# Side-chain replacements in a minibinder against alpha-protein kinase 2

The target was an Ig-like domain of mouse alpha-protein kinase 2.

Target sequence: PERRTLCFLSTLLSQKVPEKSDVVLRCMIAGQPKPEVTWYKNGQAIDLGGTVSSYEFFENQYIHLLHLSCCTQSDAAVYQVSARNCVGMICCSASLEVQ

Starting binder sequence: SGRYPPEEAIDRLFRLAAQIRRRLAEGDPEGARRLMERAERILRKNAEGLFLRPLAGEEARRLQQALIAVFSALKRLKRALAQ

Computed backbone of the complex, before any changes:
Amino acid sequence: PERRTLCFLSTLLSQKVPEKSDVVLRCMIAGQPKPEVTWYKNGQAIDLGGTVSSYEFFENQYIHLLHLSCCTQSDAAVYQVSARNCVGMICCSASLEVQ
Amino acid sequence: SGRYPPEEAIDRLFRLAAQIRRRLAEGDPEGARRLMERAERILRKNAEGLFLRPLAGEEARRLQQALIAVFSALKRLKRALAQ
């Protein structure tokens, strides 16, 4: 059995960025089986594409990143990452301020 | 071994991102793909040093910029390879 409780090895950190800059929100998650990861903006699941992309680095399933391109005031929000598998679910959140 | 101090890993990521963009401008997306694989390997092998503990000040800013450069290059590469 390879089931292990999900945990954040590193959580999201709040950021304050200038308008028109790019932002990467990142976390590291351990646990088995590999969790399904969902990103939220102000409680709504994010529609990936265009200026918002997500990435995973899969060898250890450690790193999950959300890349926001050319941020505007509409990107200022509370962002949440949620990871779920058959054992459980964890989440953390951080704020993005655009100045 | 592919494992570097954070400052060196960040420098290598910047250089790889620039090389990827150059290969794409030269019409060599397969060469760019191989360079992107190297960048991904650096991120994977150095994840603990780069991400588990917050880096200080300027180094944290440089890491953020390097990640942006790599992911911007990756977006360009994916577009080029889809053609």

All structures and binding outcomes described here were computed by a structure prediction model, and none was measured.

## Helix 3 and the neighboring loop

The binder variant Q64F+L67F ranked lower than the starting design, which served as the parent. In the parent's helix 3, Q64 hydrogen-bonded to target Q15, R26 and the backbone of V24, while L67 rested against target V24. A phenylalanine side chain cannot form those bonds, and the added rings may have crowded the site. The variant could not be placed reliably, and the effects of the replacements were not separated.

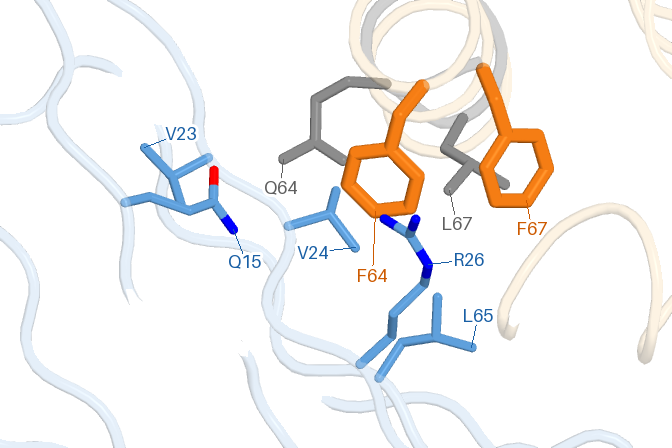
Q64F+L67F overlaid on the parent's pose, with old side chains in gray, new ones in orange and target Q15, V23, V24, R26 and L65 in blue. The close-ups each come from a single predicted structure, whose polar contacts are dashed; the discussion ignores those that don't recur across predictions.

With L52P+L67K, the modelled interaction became much weaker. The parent's loop residue L52 lay against target L9 and M28, so both replacements removed a leucine from a nonpolar contact. No dependable binding mode emerged, perhaps because proline restricted the loop or because lysine brought a charge next to target V24.

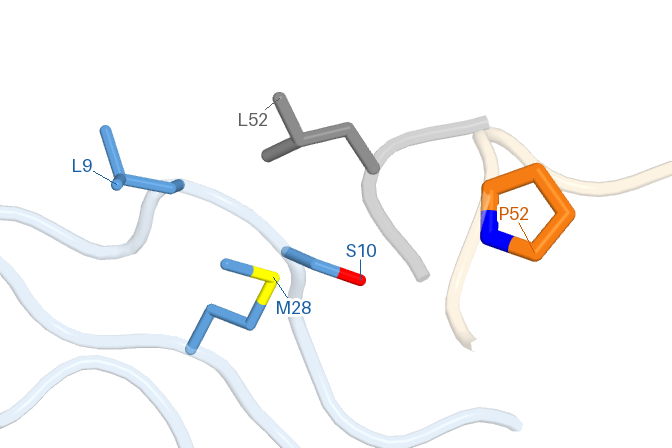
L52P superimposed on the parent's pose, beside target L9, S10 and M28.

R44I+Q64L ranked below the parent. Binder R44, in helix 2, had only grazed target E59, whereas Q64 had supplied hydrogen bonds that a leucine side chain cannot make. Their loss seemed the likelier cause, although the variant's position on the target was too uncertain to confirm it.

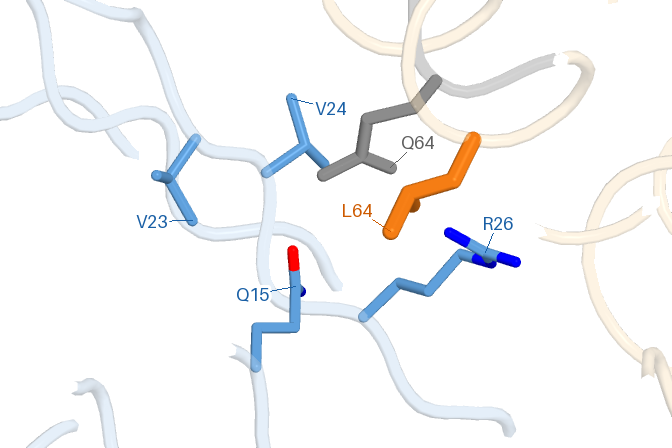
Q64L overlaid on the parent's pose, with target Q15, V23, V24 and R26.

F71I+L74P left the ranking about where it was. Binder F71 had nestled among target Y55, F57, L65 and H67, and I71 kept all but F57 while adding a backbone hydrogen bond to Y55. P74 gave up the contact of L74 with target Y55, and binder Q64 lost its bond to target R26. Position 71 apparently did not require an aromatic ring, but the parent was retained.

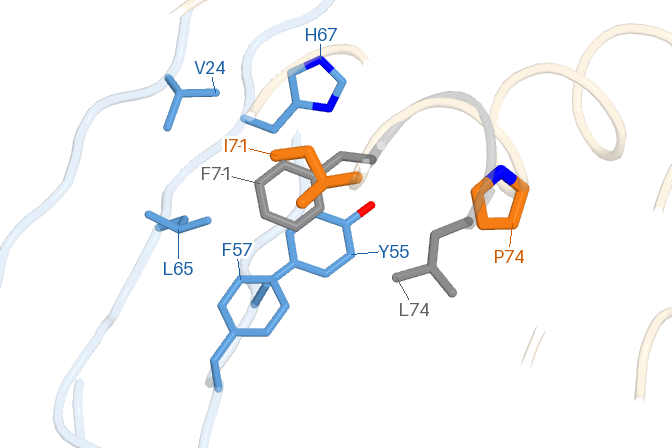
F71I+L74P with target V24, Y55, F57, L65 and H67.

## Helices 1 and 2

R44V+A47L weakened the modelled interaction. In the parent, the methyl group of A47 met target I63, and R44 lay at the margin near target E59. Leucine may have been too large for a spot where helix 2 approached the target closely, though the prediction gave no trustworthy complex in which to check this.

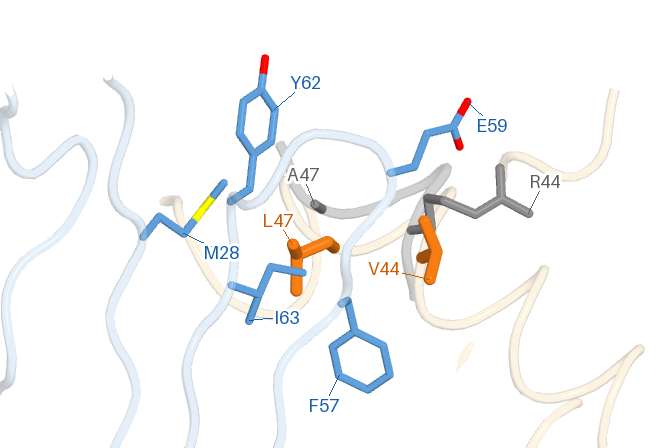
R44V+A47L placed on the parent's pose, near target M28, F57, E59, Y62 and I63.

E7D ranked about level with the parent and was not kept. Neither residue at this helix 1 position made lasting contact with the target, and the negative charge was preserved. Elsewhere, binder F71 lost its contact with target F57 at no evident cost.

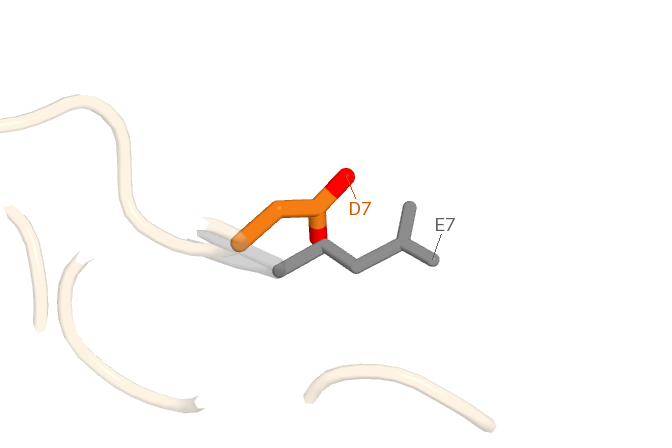
E7D, with no target residue near enough to be drawn.

## Positions 64 and 71 on helix 3

Q64L+F71L ranked lower than the parent. It removed the amide that had bonded to target Q15, V24 and R26, together with the ring that had met target Y55, F57, L65 and H67. The new contacts could not be established, and this variant alone did not show which replacement was responsible.

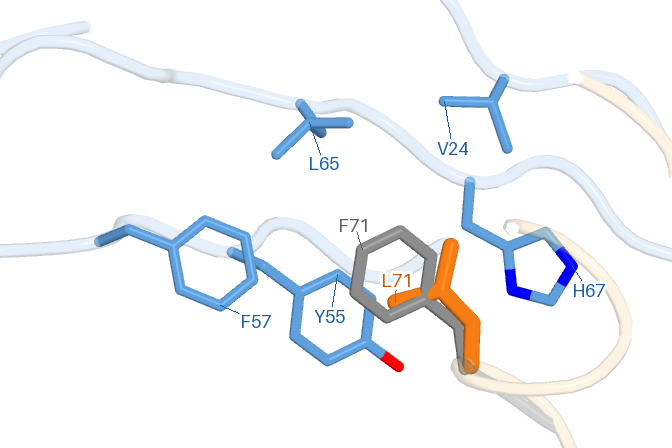
F71L from Q64L+F71L, overlaid on the parent's pose with target V24, Y55, F57, L65 and H67.

F71L alone made the modelled interaction much stronger, and the variant became the parent. L71 kept the contacts with target Y55, L65 and H67 and exchanged F57 for V24. The smaller aliphatic side chain probably fitted better against target V24 and L65. The preceding variant differed from this one only by Q64L, which identified that replacement as costly.

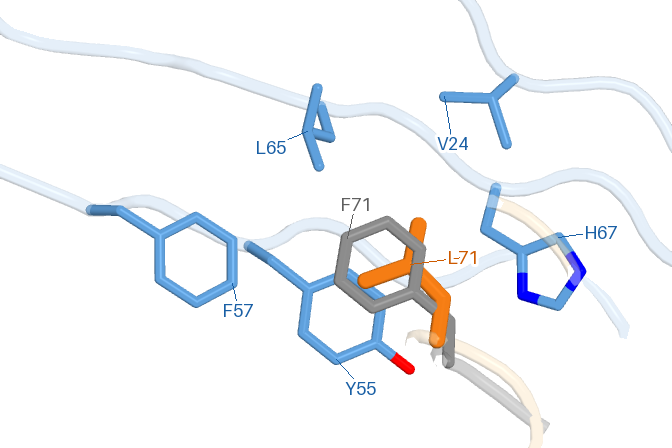
F71L among target V24, Y55, F57, L65 and H67.

## Helix 2 and the loop that follows it

A47P+L55A ranked far below the new parent. In that parent, A47 touched target M28 and I63, while loop residue L55 had no persistent partner on the target. Proline lacks a backbone amide hydrogen and could have distorted helix 2, but the complex was poorly defined and L55A could also have contributed.

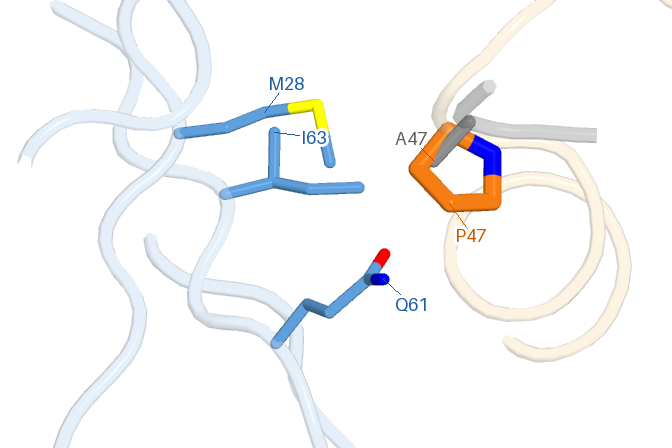
A47P superimposed on the parent's pose, with target M28, Q61 and I63.

The modelled interaction was much weaker with A47V+Q64M. Valine added a branched side chain, less suited to a helix, where alanine had fitted against target M28 and I63. Methionine resembles glutamine in length but lacks the amide that had bonded to target Q15 and the V24 backbone. Either change could explain why the model found no convincing placement.

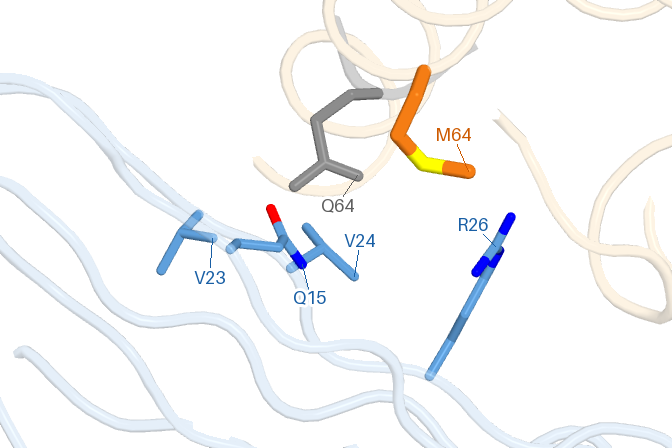
Q64M overlaid on the parent's pose, near target Q15, V23, V24 and R26.

L55A on its own ranked far lower than the parent. L55 had made no stable contact with the target, and the variant could not be positioned with confidence, so the contacts did not explain the result.

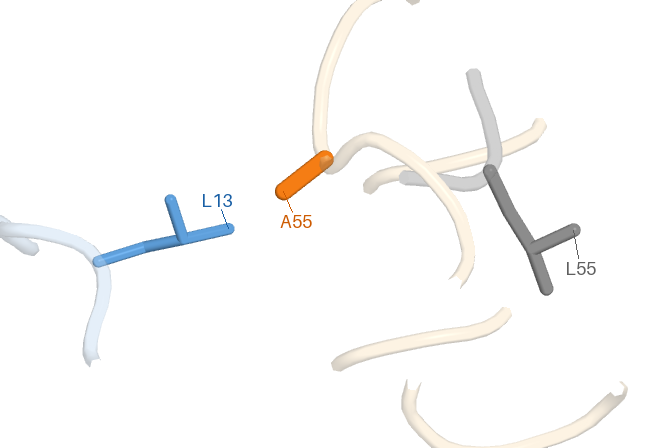
L55A placed on the parent's pose, beside target L13.

E40K made little difference to the ranking and was not adopted. Glutamate and lysine at this helix 2 position both leaned against target F57. The contact survived the charge reversal, which suggested that it relied on the methylene groups common to both side chains.

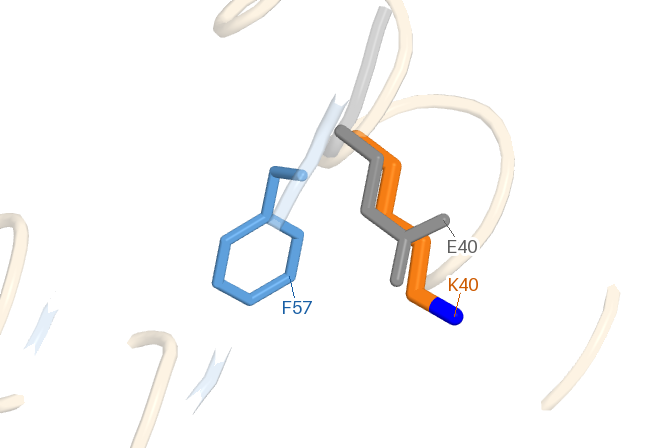
E40K beside target F57.

E40K+L55A ranked higher and became the parent, carrying F71L with it. A55 now touched target L13, a nonpolar contact that L55 had not held, while K40 no longer engaged the target consistently. The shorter side chain may have let the loop settle closer to the target. However, L55A alone had ranked far lower and E40K alone had been neutral, so the gain belonged to the pair, and the contacts did not reveal why each needed the other.

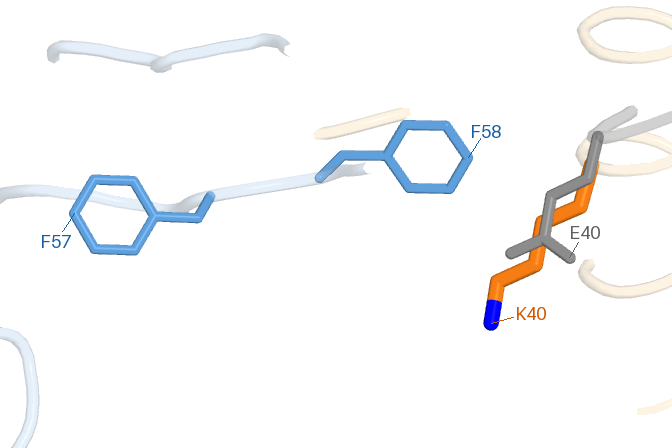
E40K from E40K+L55A, with target F57 and F58.

## Helices 2 and 3 against the target's strands

L71H+S72T greatly weakened the modelled interaction. H71 formed a hydrogen bond to target H67 and stayed against it, but lost the contacts that leucine had made with target V24 and L65. Position 72 only brushed target D22 and H67 as either serine or threonine, and binder L67 gained a contact with target R26. The likeliest reading was that the new contacts did not make up for the nonpolar fit of L71, although L71H was not tested alone.

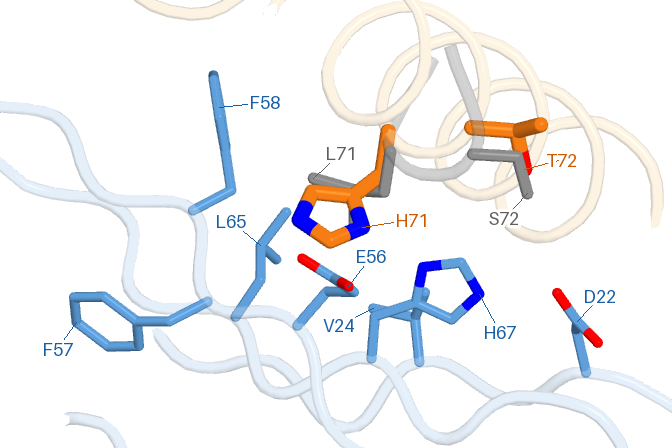
L71H+S72T with target D22, V24, E56, F57, F58, L65 and H67.

A47I+L63Q fell far below the parent in rank. I47 did not keep alanine's contacts with target M28 and I63, and Q63 lost the faint contact of L63 with target R26. The binder shifted, bringing L71 against target F57, breaking the backbone hydrogen bond from F51 to target S10 and separating L52 from target L9 and M28. Extra bulk at position 47 may have displaced the end of helix 2 and the adjoining loop, though a role for L63Q could not be excluded.

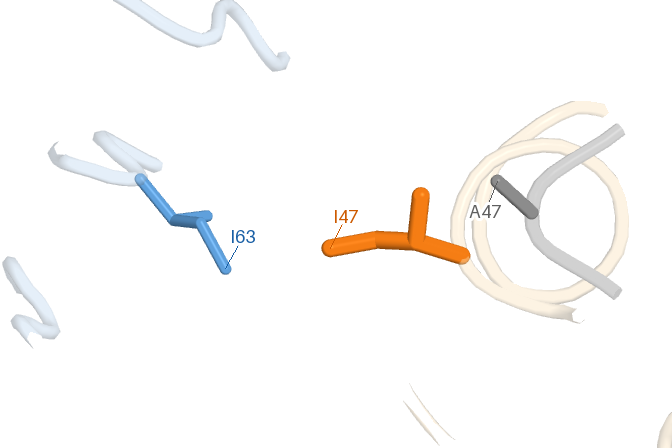
A47I near target I63, with the parent overlaid on the variant's pose.

Q64Y made the modelled interaction far weaker. In the parent, Q64 lay against target V24 and hydrogen-bonded to its backbone as well as to target Q15 and R26. The variant had no reliable binding geometry. Tyrosine can form hydrogen bonds, but a hydroxyl at the end of a large, rigid ring probably could not stand in for the compact amide.

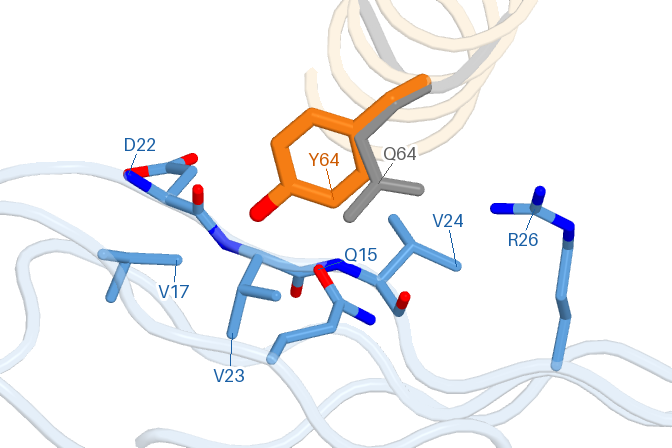
Q64Y superimposed on the parent's pose, with target Q15, V17, D22, V23, V24 and R26.

A55L+Q64L ranked much lower than the parent. The restored L55 did not hold the contact with target L13, and L64 still touched target V24 but made none of glutamine's hydrogen bonds. Binder F51 also lost its backbone bond to target S10, and binder L67 parted from target V24. Both replacements could have contributed, since earlier comparisons had favored glutamine at 64 and, alongside K40, alanine at 55.

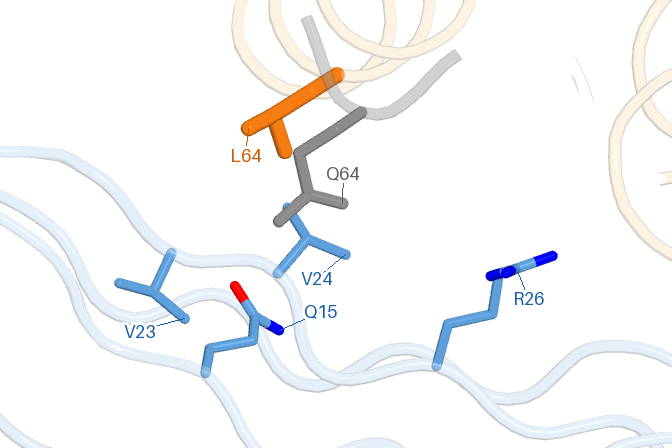
Q64L from A55L+Q64L, with target Q15, V23, V24 and R26.

With R41S, the modelled interaction weakened sharply. Neither residue at this helix 2 position had a lasting target contact, yet the binder moved. A47 left target I63, F51 lost its backbone bond to target S10, and Q64 lost its bond to target Q15. Direct contacts did not explain the shift, though arginine may have helped to stabilize the helix, which serine generally supports less well.

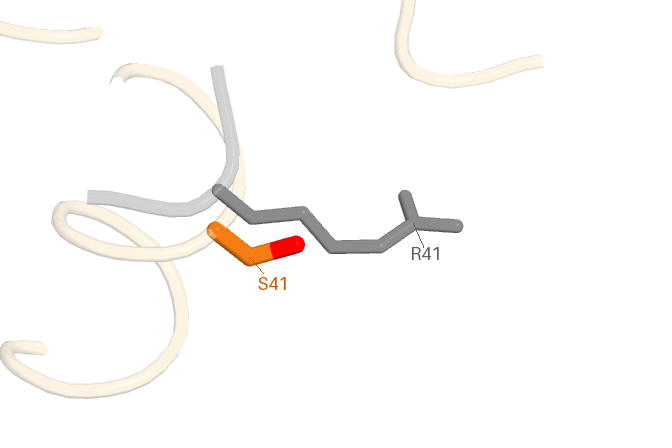
R41S with the parent overlaid on the variant's pose and no target residue close enough to be drawn.

## The interface as a whole

The best design carried E40K+L55A+F71L. It ranked far higher than the starting design, and its interface was predicted with confidence.

Final binder sequence: SGRYPPEEAIDRLFRLAAQIRRRLAEGDPEGARRLMERAKRILRKNAEGLFLRPAAGEEARRLQQALIAVLSALKRLKRALAQ

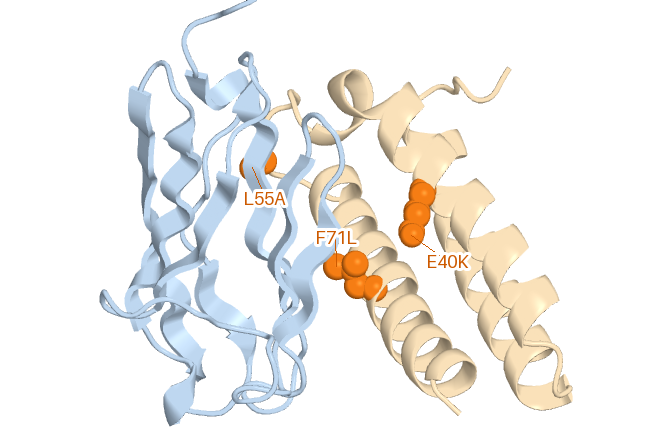
The final complex, with the target in pale blue, the binder in pale orange and the side chains that differ from the start as orange spheres.

The predictions favored a largely nonpolar binding face with a polar anchor at binder Q64, whose amide bonded to target Q15, R26 and the V24 backbone. Every variant with phenylalanine, leucine, methionine or tyrosine there ranked lower. At position 71, leucine against target V24, L65 and H67 was strongly preferred to phenylalanine, while isoleucine and histidine, each tried only in a pair, brought no gain and a large loss, respectively. Between these positions, binder L67 and I68 rested on target V24 and D22.

In helix 2 and the loop, the favored design kept a small A47 against target M28 and I63. The aromatic F51, which was never varied, met target R26, M28 and I63 and made a backbone hydrogen bond to target S10. Binder L52 covered target L9 and M28, and A55 reached target L13, although alanine there was favored only together with K40.

The predictions argued against removing the amide at 64 or replacing R41 with serine, even though R41 had no steady contact with the target. On the less direct evidence of paired replacements, they also disfavored larger side chains at 47, proline at 47 or 52, lysine or phenylalanine at 67, and a polar ring at 71.